Ranking nanobody variants against Capripoxvirus LS014

The target is LS014 from Capripoxvirus.

Target sequence: MSSNSDLAFCYVLPNINEVTDGIVFIKDNIVYVKLINYGLEALVIDYVNINMDQMNNIKKTLVNKLINVQIIRMNKIKGYIDVKVYNNN

Starting nanobody, numbered sequentially rather than by an antibody scheme: EVQLVESGGGVVQPGGSLRLSCAASGFSFDGNSMYWYRQAAGIERELIASILVLDIISYVDSVKGRFTISRDNSENTMYLQMNSLRAEDTGLYYCATNELRGERVVQVWGQGTLVTVSS

Folding the sequences together gives this model.
């Protein structure tokens, strides 16, 4: 948030299908990324519906790491962004 | 529309092996998380194995060392190799993946394939 926060309400939003970098973190047993260039959080849909063992594996391998993600959808009214892991290998 | 078709179930004796297959249409397994569930009579569907994006593989304790999940992207097919089968492994086996619907991410799965382990 800028030093002009009283007047600064503009968020730069990613475009649908854009590929960008995000840092993996976990909140309330849900896997997210913080989109580096936007300062926004996004749900990684590839890691929904997982159990504790899967979550522990993600914590060991991905948490705090930078991964490439693709913007799949956004709901501007509810304020959520969904991404998929982008793997060009 | 995403569709999943499981196959490879059958009747087998304890200690035997089966290989289940899950064929997909409407999406590619490459770049998507895939799951195997099972459901015994009178019990809720149980997640037993997964292969998540970036090849993060996990199993529940009851199948570790006996079951192996894999996929063949060239055939757009996922497999579950089940060895050392026990009577408790009897049930309907479902493959699953994630789909975006409206404001939610939901799981989709097929009709299942029956595995019966009996002497």
């Amino acid at each position: 948030m800028s030093s002009n926060s009283d007047l600064a309400f503009c968020y730069v939003l990613p475009n649908i299908n854009e590929v960008t970098d995000g840092i993996v973190f976990i909140k309330d047993n849900i896997v997210y990324v913080k989109l580096i260039n936007y300062g926004l959080e996004a749900l990684v849909i590839d890691y929904v519906n997982i159990n504790m063992d899967q979550m522990n594996n993600i914590k060991k391998t991905l948490v705090n790491k930078l991964i490439n993600v693709q913007i799949i959808r956004m709901n501007k009214i509810k304020g959520y962004i969904d991404v998929k892991v982008y793997n060009n290998n | 529309e995403v569709q999943l078709v499981e196959s490879g179930g059958g009747v087998v004796q304890p200690g035997g092996s089966l290989r289940l297959s899950c064929a997909a249409s409407g999406f590619s397994f490459d770049g998507n998380s895939m799951y195997w569930y099972r459901q015994a009579a009178g019990i809720e569907r149980e997640l037993i194995a997964s292969i998540l994006v970036l090849d993060i593989i996990s199993y529940v304790d009851s199948v570790k060392g006996r079951f192996t999940i894999s996929r063949d992207n060239s055939e757009n097919t996922m497999y579950l190799q089940m060895n050392s089968l026990r009577a408790e492994d009897t049930g309907l086996y479902y493959c699953a993946t994630n789909e975006l619907r409206g404001e939610r991410v939901v799981q989709v799965w097929g009709q299942g394939t029956l595995v019966t382990v009996s002497s």

All structures and binding effects described here are computed predictions, not measurements.

Design 1 substitutes S to T at position 33 in CDR1 and L to F at position 100 in CDR3, and ranks far worse than its parent, the starting nanobody. In the parent, S33 hydrogen bonds to the backbone of target D46, and L100 rests against target I45 and I72. The variant has no reliable bound arrangement. Both side chains grow, so crowding is plausible, but neither can be singled out. The parent is kept.

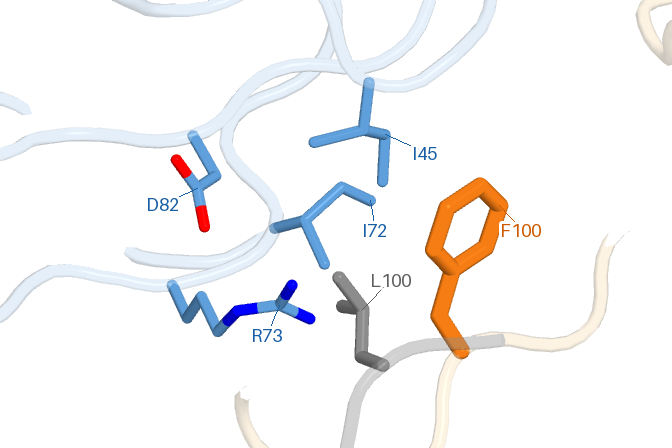
L to F at position 100 beside target I45, I72, R73 and D82, with the old side chain gray, the new one orange and the target blue. Each close-up shows one of several predicted models, with close polar atoms joined by dashes; a bond that most other predictions lack is treated as absent in the text.

Design 2 changes Y to F at position 35 in CDR1 and V to D at position 53 in CDR2. Predicted binding is greatly reduced, and both are dropped. The parent's Y35 hydrogen bonds to the backbone of target V48, while its V53 nestles against target D46, Y47 and V85. The new pose is uncertain, but phenylalanine lacks the bonding hydroxyl, and aspartate would put a negative charge on a partly nonpolar patch beside an acidic residue. Either could be costly.

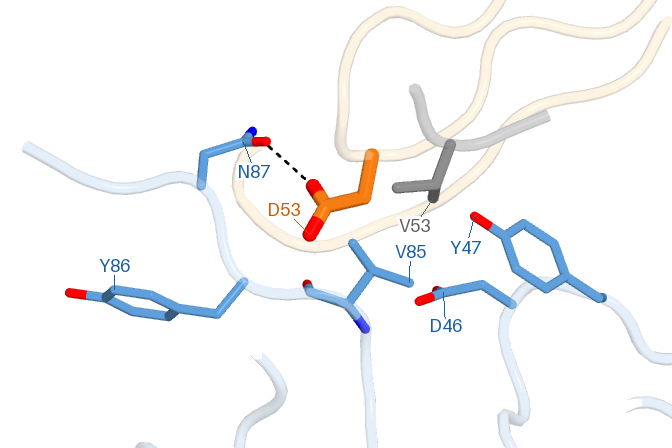
V to D at position 53, with target D46, Y47, V85, Y86 and N87.

Design 3, L to N at position 52 in CDR2, is predicted to bind far more weakly. The parent's leucine lies against target Y47, I50, Q54 and I58, a mostly hydrophobic surface, whereas the variant cannot be placed with confidence. Asparagine is similar in size but polar, which suggests that nonpolar character matters here: burying an amide without bonding partners is unfavorable. Leucine stays.

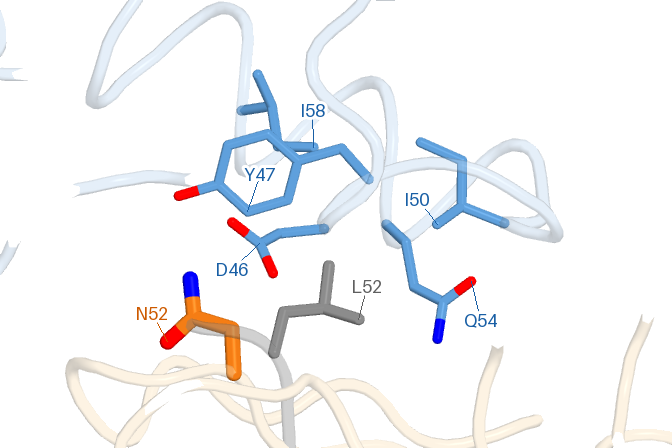
L to N at position 52, overlaid on the parent's pose among target D46, Y47, I50, Q54 and I58.

Design 4 makes R to Q at position 104 in CDR3 and scores far below the parent, so arginine is retained. The binder's R104 hydrogen bonds to target R73 through its own backbone, which glutamine could do too. Yet no dependable complex emerges for the variant. The contacts do not explain this result.

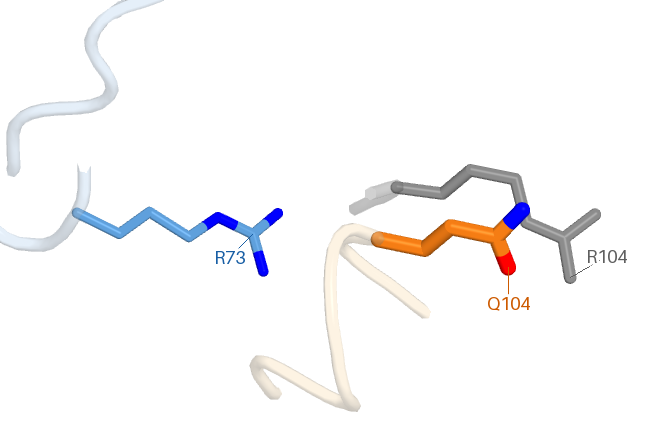
R to Q at position 104, near target R73.

Design 5 pairs D to N at position 30 in CDR1 with S to T at position 58 in CDR2. It ranks better and becomes the parent. Binder position 30 goes from no stable contact to grazing target N87 and N89. Threonine keeps serine's hydrogen bond to target N57 and its packing against Q54, and also reaches target D53. Adding a methyl while keeping the hydroxyl seems to suit this helix, although either substitution could supply the gain.

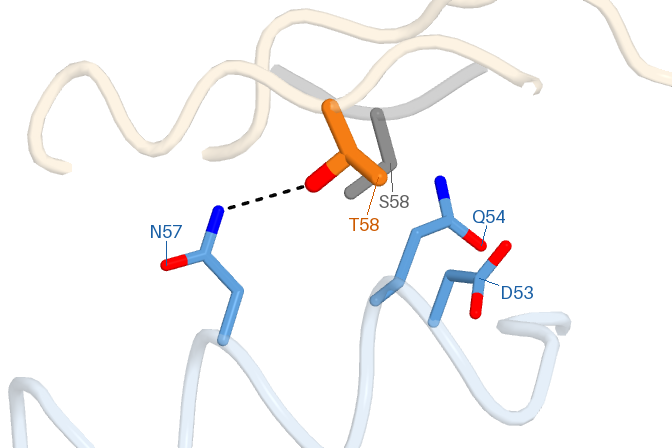
S to T at position 58, alongside target D53, Q54 and N57.

Design 6, F to V at position 29 in CDR1, is expected to help and is carried forward. Neither side chain makes a lasting contact with the target, so there is no direct explanation at the interface. The smaller residue may let the loop settle differently.

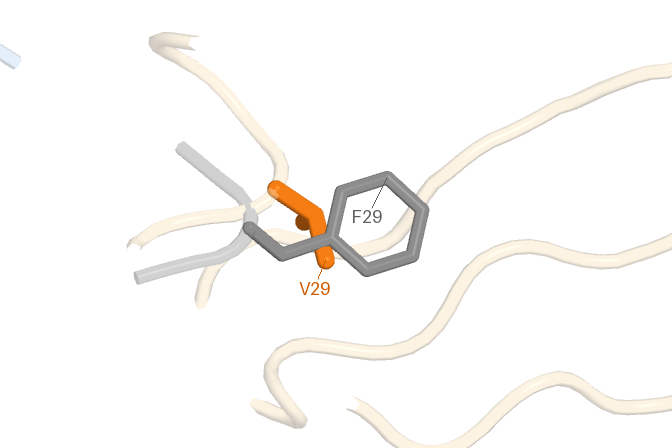
F to V at position 29, with no target residue close enough to draw.

Design 7 combines N to Q at position 30, L to P at 52, L to Q at 100 and V to L at 105, spanning all three CDRs. It ranks far worse and is discarded. In the parent, N30 bonds to the backbone of target N89, L52 meets target Y47 and I58, L100 leans on target R73, and V105 covers target I45 and V48. The variant's placement is unreliable. Losing L52 is a reasonable suspect given design 3, especially as proline constrains the backbone, but the other substitutions may contribute.

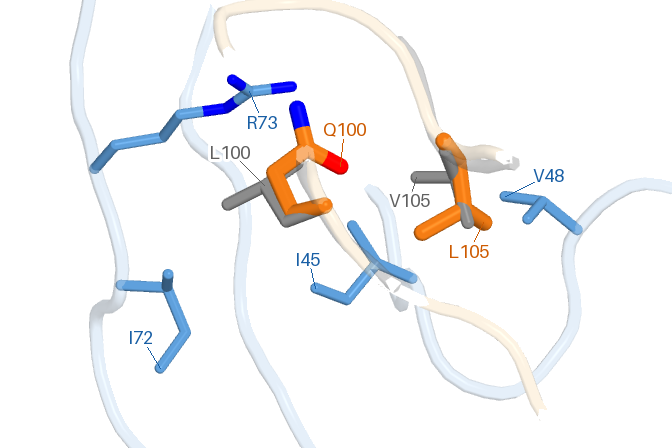
V to L at position 105 and L to Q at position 100, overlaid on the parent's pose with target I45, V48, I72 and R73.

Design 8 changes N to D at position 98 in CDR3, and predicted binding is improved. The parent's asparagine only brushes target I45 and D46, while aspartate packs against target N49 and hydrogen bonds to it. The binder's V53 also regains packing against target Y47. A carboxylate is a good acceptor for an amide's hydrogens, which may account for the gain. This becomes the parent.

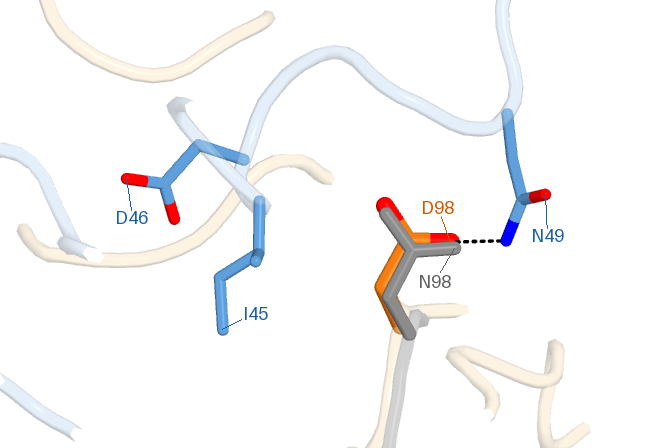
N to D at position 98, with target I45, D46 and N49.

Design 9 makes N to G at position 30, G to N at 31 and S to N at 33 in CDR1, plus Q to K at 107 in CDR3. It is predicted to bind more tightly and takes over as parent. Binder position 30 gives up its hydrogen bonds to target N87 and N89, but the new N31 packs against target N87 and bonds to its backbone. The binder's N33 preserves the bond to the backbone of target D46, and its K107 only skims target N49, where glutamine had packed.

Elsewhere, binder L52 trades target I50 and I58 for Q54, and binder D98 loses its bond to target N49. These mixed changes do not clearly explain the improvement, and no single substitution can take the credit.

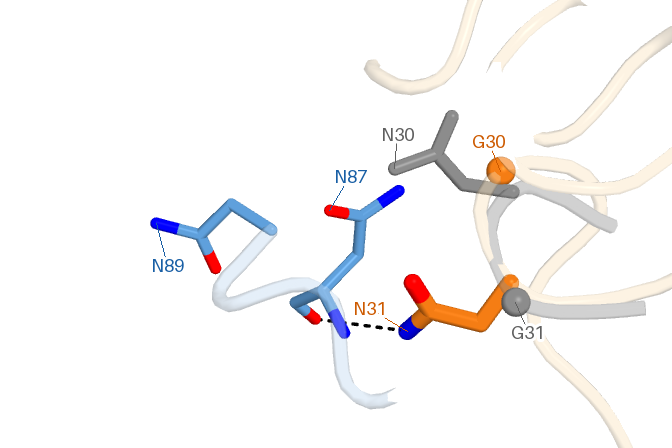
G to N at position 31 and N to G at position 30, beside target N87 and N89.

Design 10 carries G to P at position 30, N to R at 31 and N to S at 32 in CDR1, with S to I at 50 in CDR2. It scores far below the parent and is set aside. The binder's P30 gains a backbone bond to target N87, while its R31 lies against target Y86 and N87 without asparagine's hydrogen bond. Position 32 loses a faint contact with target K84.

Isoleucine at 50 still touches target Q54 but cannot hydrogen bond as serine does. Binder L52 recovers target I50, and binder T58 loses target D53. The lost hydrogen bonds may outweigh the gains, though no cause is isolated.

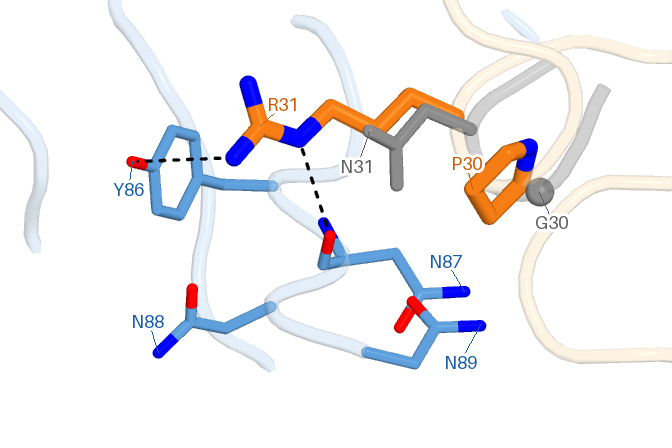
N to R at position 31 and G to P at position 30, with target Y86, N87, N88 and N89.

Design 11, V to I at position 105 in CDR3, leaves predicted binding essentially unchanged. Valine sits against target V48 and bonds through its backbone to target N49, whereas isoleucine contacts target I45 instead. This looks like an even trade along one target loop, and valine stays.

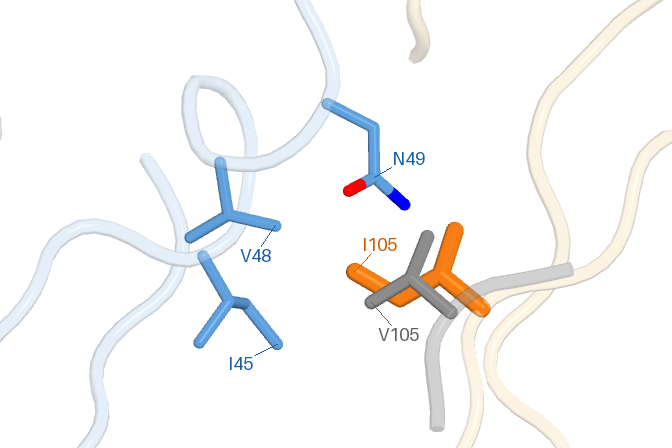
V to I at position 105, near target I45, V48 and N49.

Design 12 joins V to G at position 53 in CDR2 with E to R at position 103 in CDR3. The pair is expected to hurt badly and is not kept. Glycine retains the backbone bond to target Y47 but loses valine's packing against target D46, Y47 and V85. Arginine packs against target R73 and Y80, which glutamate hardly reaches, and forms a salt bridge with target D82. Binder I56 also loses target I58, and binder V105 loses its bond to target N49. The salt bridge apparently cannot make up for these losses.

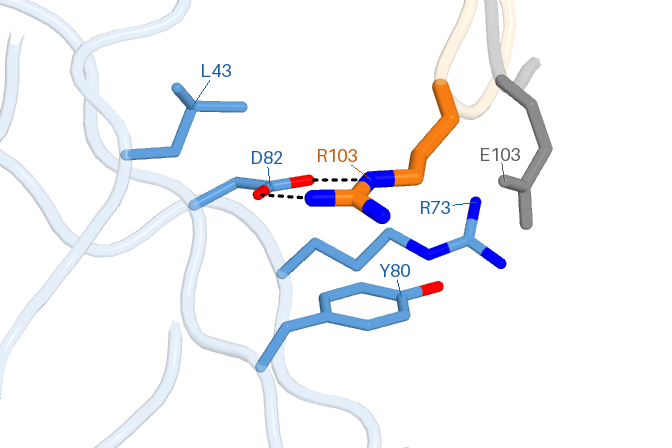
E to R at position 103, among target L43, R73, Y80 and D82.

Design 13 substitutes T to N at position 58 in CDR2 and ranks about level with the parent. Both residues contact target Q54 and hydrogen bond to target N57. Asparagine replaces packing against target D53 with a bond to its backbone, so either small polar residue seems to serve. Threonine is retained.

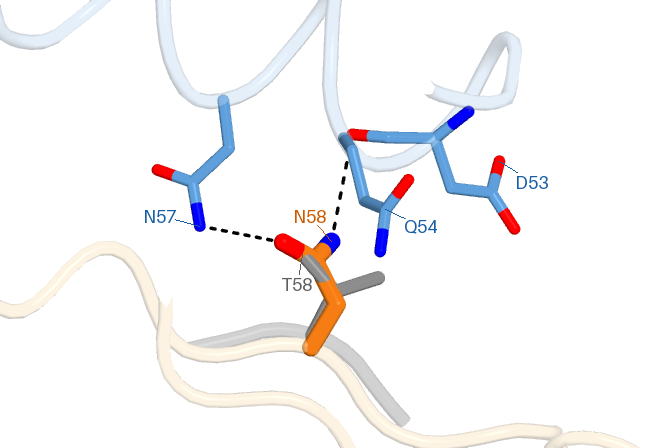
T to N at position 58, with target D53, Q54 and N57.

Design 14, L to F at position 54 in CDR2, is predicted to bind more weakly. Both side chains meet target L62, I67 and V85, so the contacts alone do not explain the drop. A larger, flat ring may fit this aliphatic patch less comfortably than leucine, which stays.

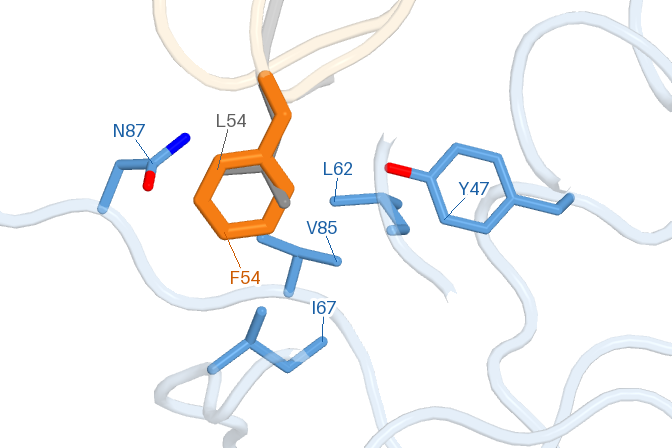
L to F at position 54, with target Y47, L62, I67, V85 and N87.

Design 15 changes V to I at position 106 in CDR3, with no appreciable effect on predicted binding. Neither residue engages the target consistently, so the extra carbon probably has little to act on. The parent is unchanged.

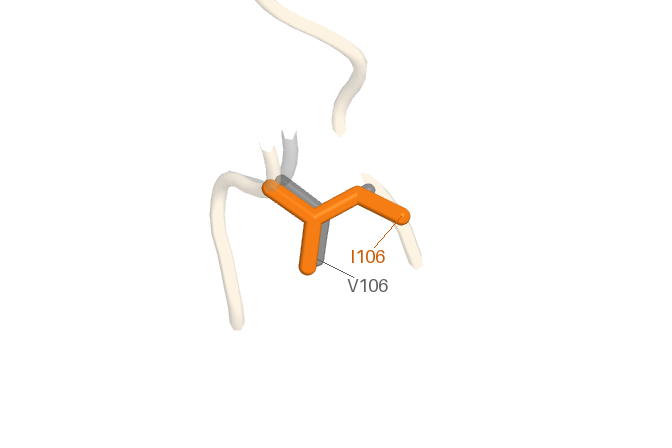
V to I at position 106, with no target residue near enough to show.

Design 16 makes N to S at position 32, S to R at 50, V to L at 53 and V to Y at 105, across all three CDRs. Predicted binding is sharply reduced, and none is adopted. The parent's N32 grazes target K84, its S50 bonds to target Q54, and its valines fit against target D46, Y47, V48 and V85. No convincing pose is found for the variant. Enlarging several interface residues at once may keep the surfaces from meeting.

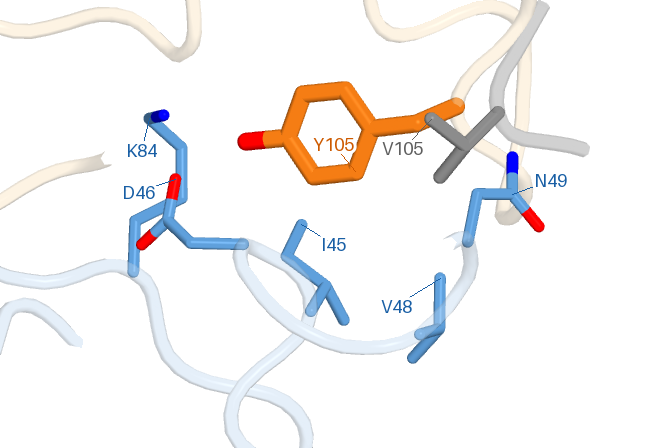
V to Y at position 105, overlaid on the parent's pose with target I45, D46, V48, N49 and K84.

Design 17 combines N to R at position 31 in CDR1 with E to T at 103, R to E at 104 and V to I at 105 in CDR3. It scores about the same as the parent, which is kept. Binder R31 loses the bond to target N87 and only brushes that residue and K84. Position 103 stays marginal near target R73, and position 105 again shifts to target I45.

Neither residue at 104 holds a target contact, so the sensitivity in design 4 may depend on the surrounding sequence. The result also suggests that R31 alone does not account for design 10.

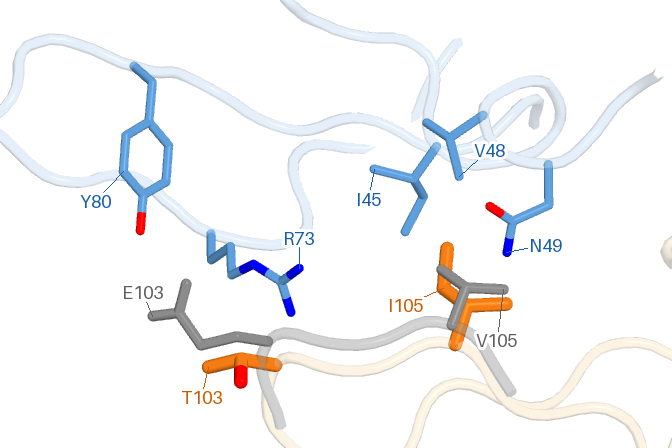
V to I at position 105 and E to T at position 103, with target I45, V48, N49, R73 and Y80.

The best overall is design 9, which ranks far better than the start and has a confidently predicted interface. Relative to the start it carries F to V at position 29, D to G at 30, G to N at 31, S to N at 33, S to T at 58, N to D at 98 and Q to K at 107.

Its sequence: EVQLVESGGGVVQPGGSLRLSCAASGFSVGNNNMYWYRQAAGIERELIASILVLDIITYVDSVKGRFTISRDNSENTMYLQMNSLRAEDTGLYYCATDELRGERVVKVWGQGTLVTVSS

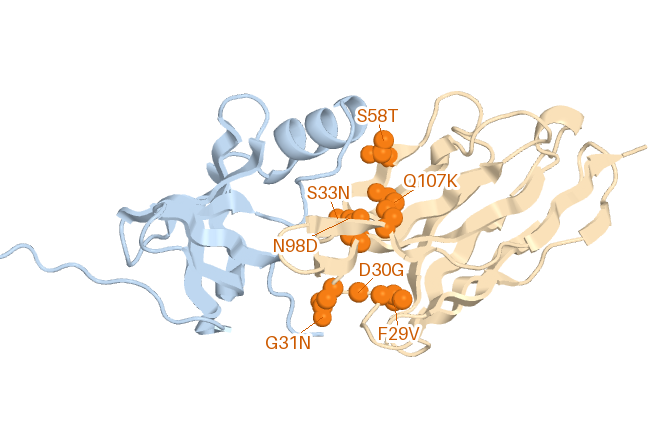
The whole final complex, with the target pale blue, the binder pale orange and side chains that differ from the start as orange spheres.

Against LS014, the predictions favor an aliphatic core in CDR2, with binder L52, V53, L54 and I56 covering the surface around target Y47, I58, L62, I67 and V85. The cleanest evidence is for leucine over asparagine at 52 and over phenylalanine at 54. In CDR3, binder L100 and V105 add nonpolar contact with target I45 and V48, and isoleucine does about as well at 105.

Around that core, they favor small hydrogen-bonding side chains: binder N31 and N33 for the backbone of target N87 and D46, serine at 50 for target Q54, and threonine or asparagine at 58 for target N57. The backbones of binder I57 and G102 bond to target N57 and R73. Valine at 29 and aspartate at 98 are each predicted to help when introduced, although neither is a main contact in the final complex.

The predictions argue against making the core polar or bulkier. With less certainty, since these substitutions come in combinations, they also disfavor charging or removing the side chain at 53, proline at 52, large residues at 50, and aromatic rings at 100 or 105.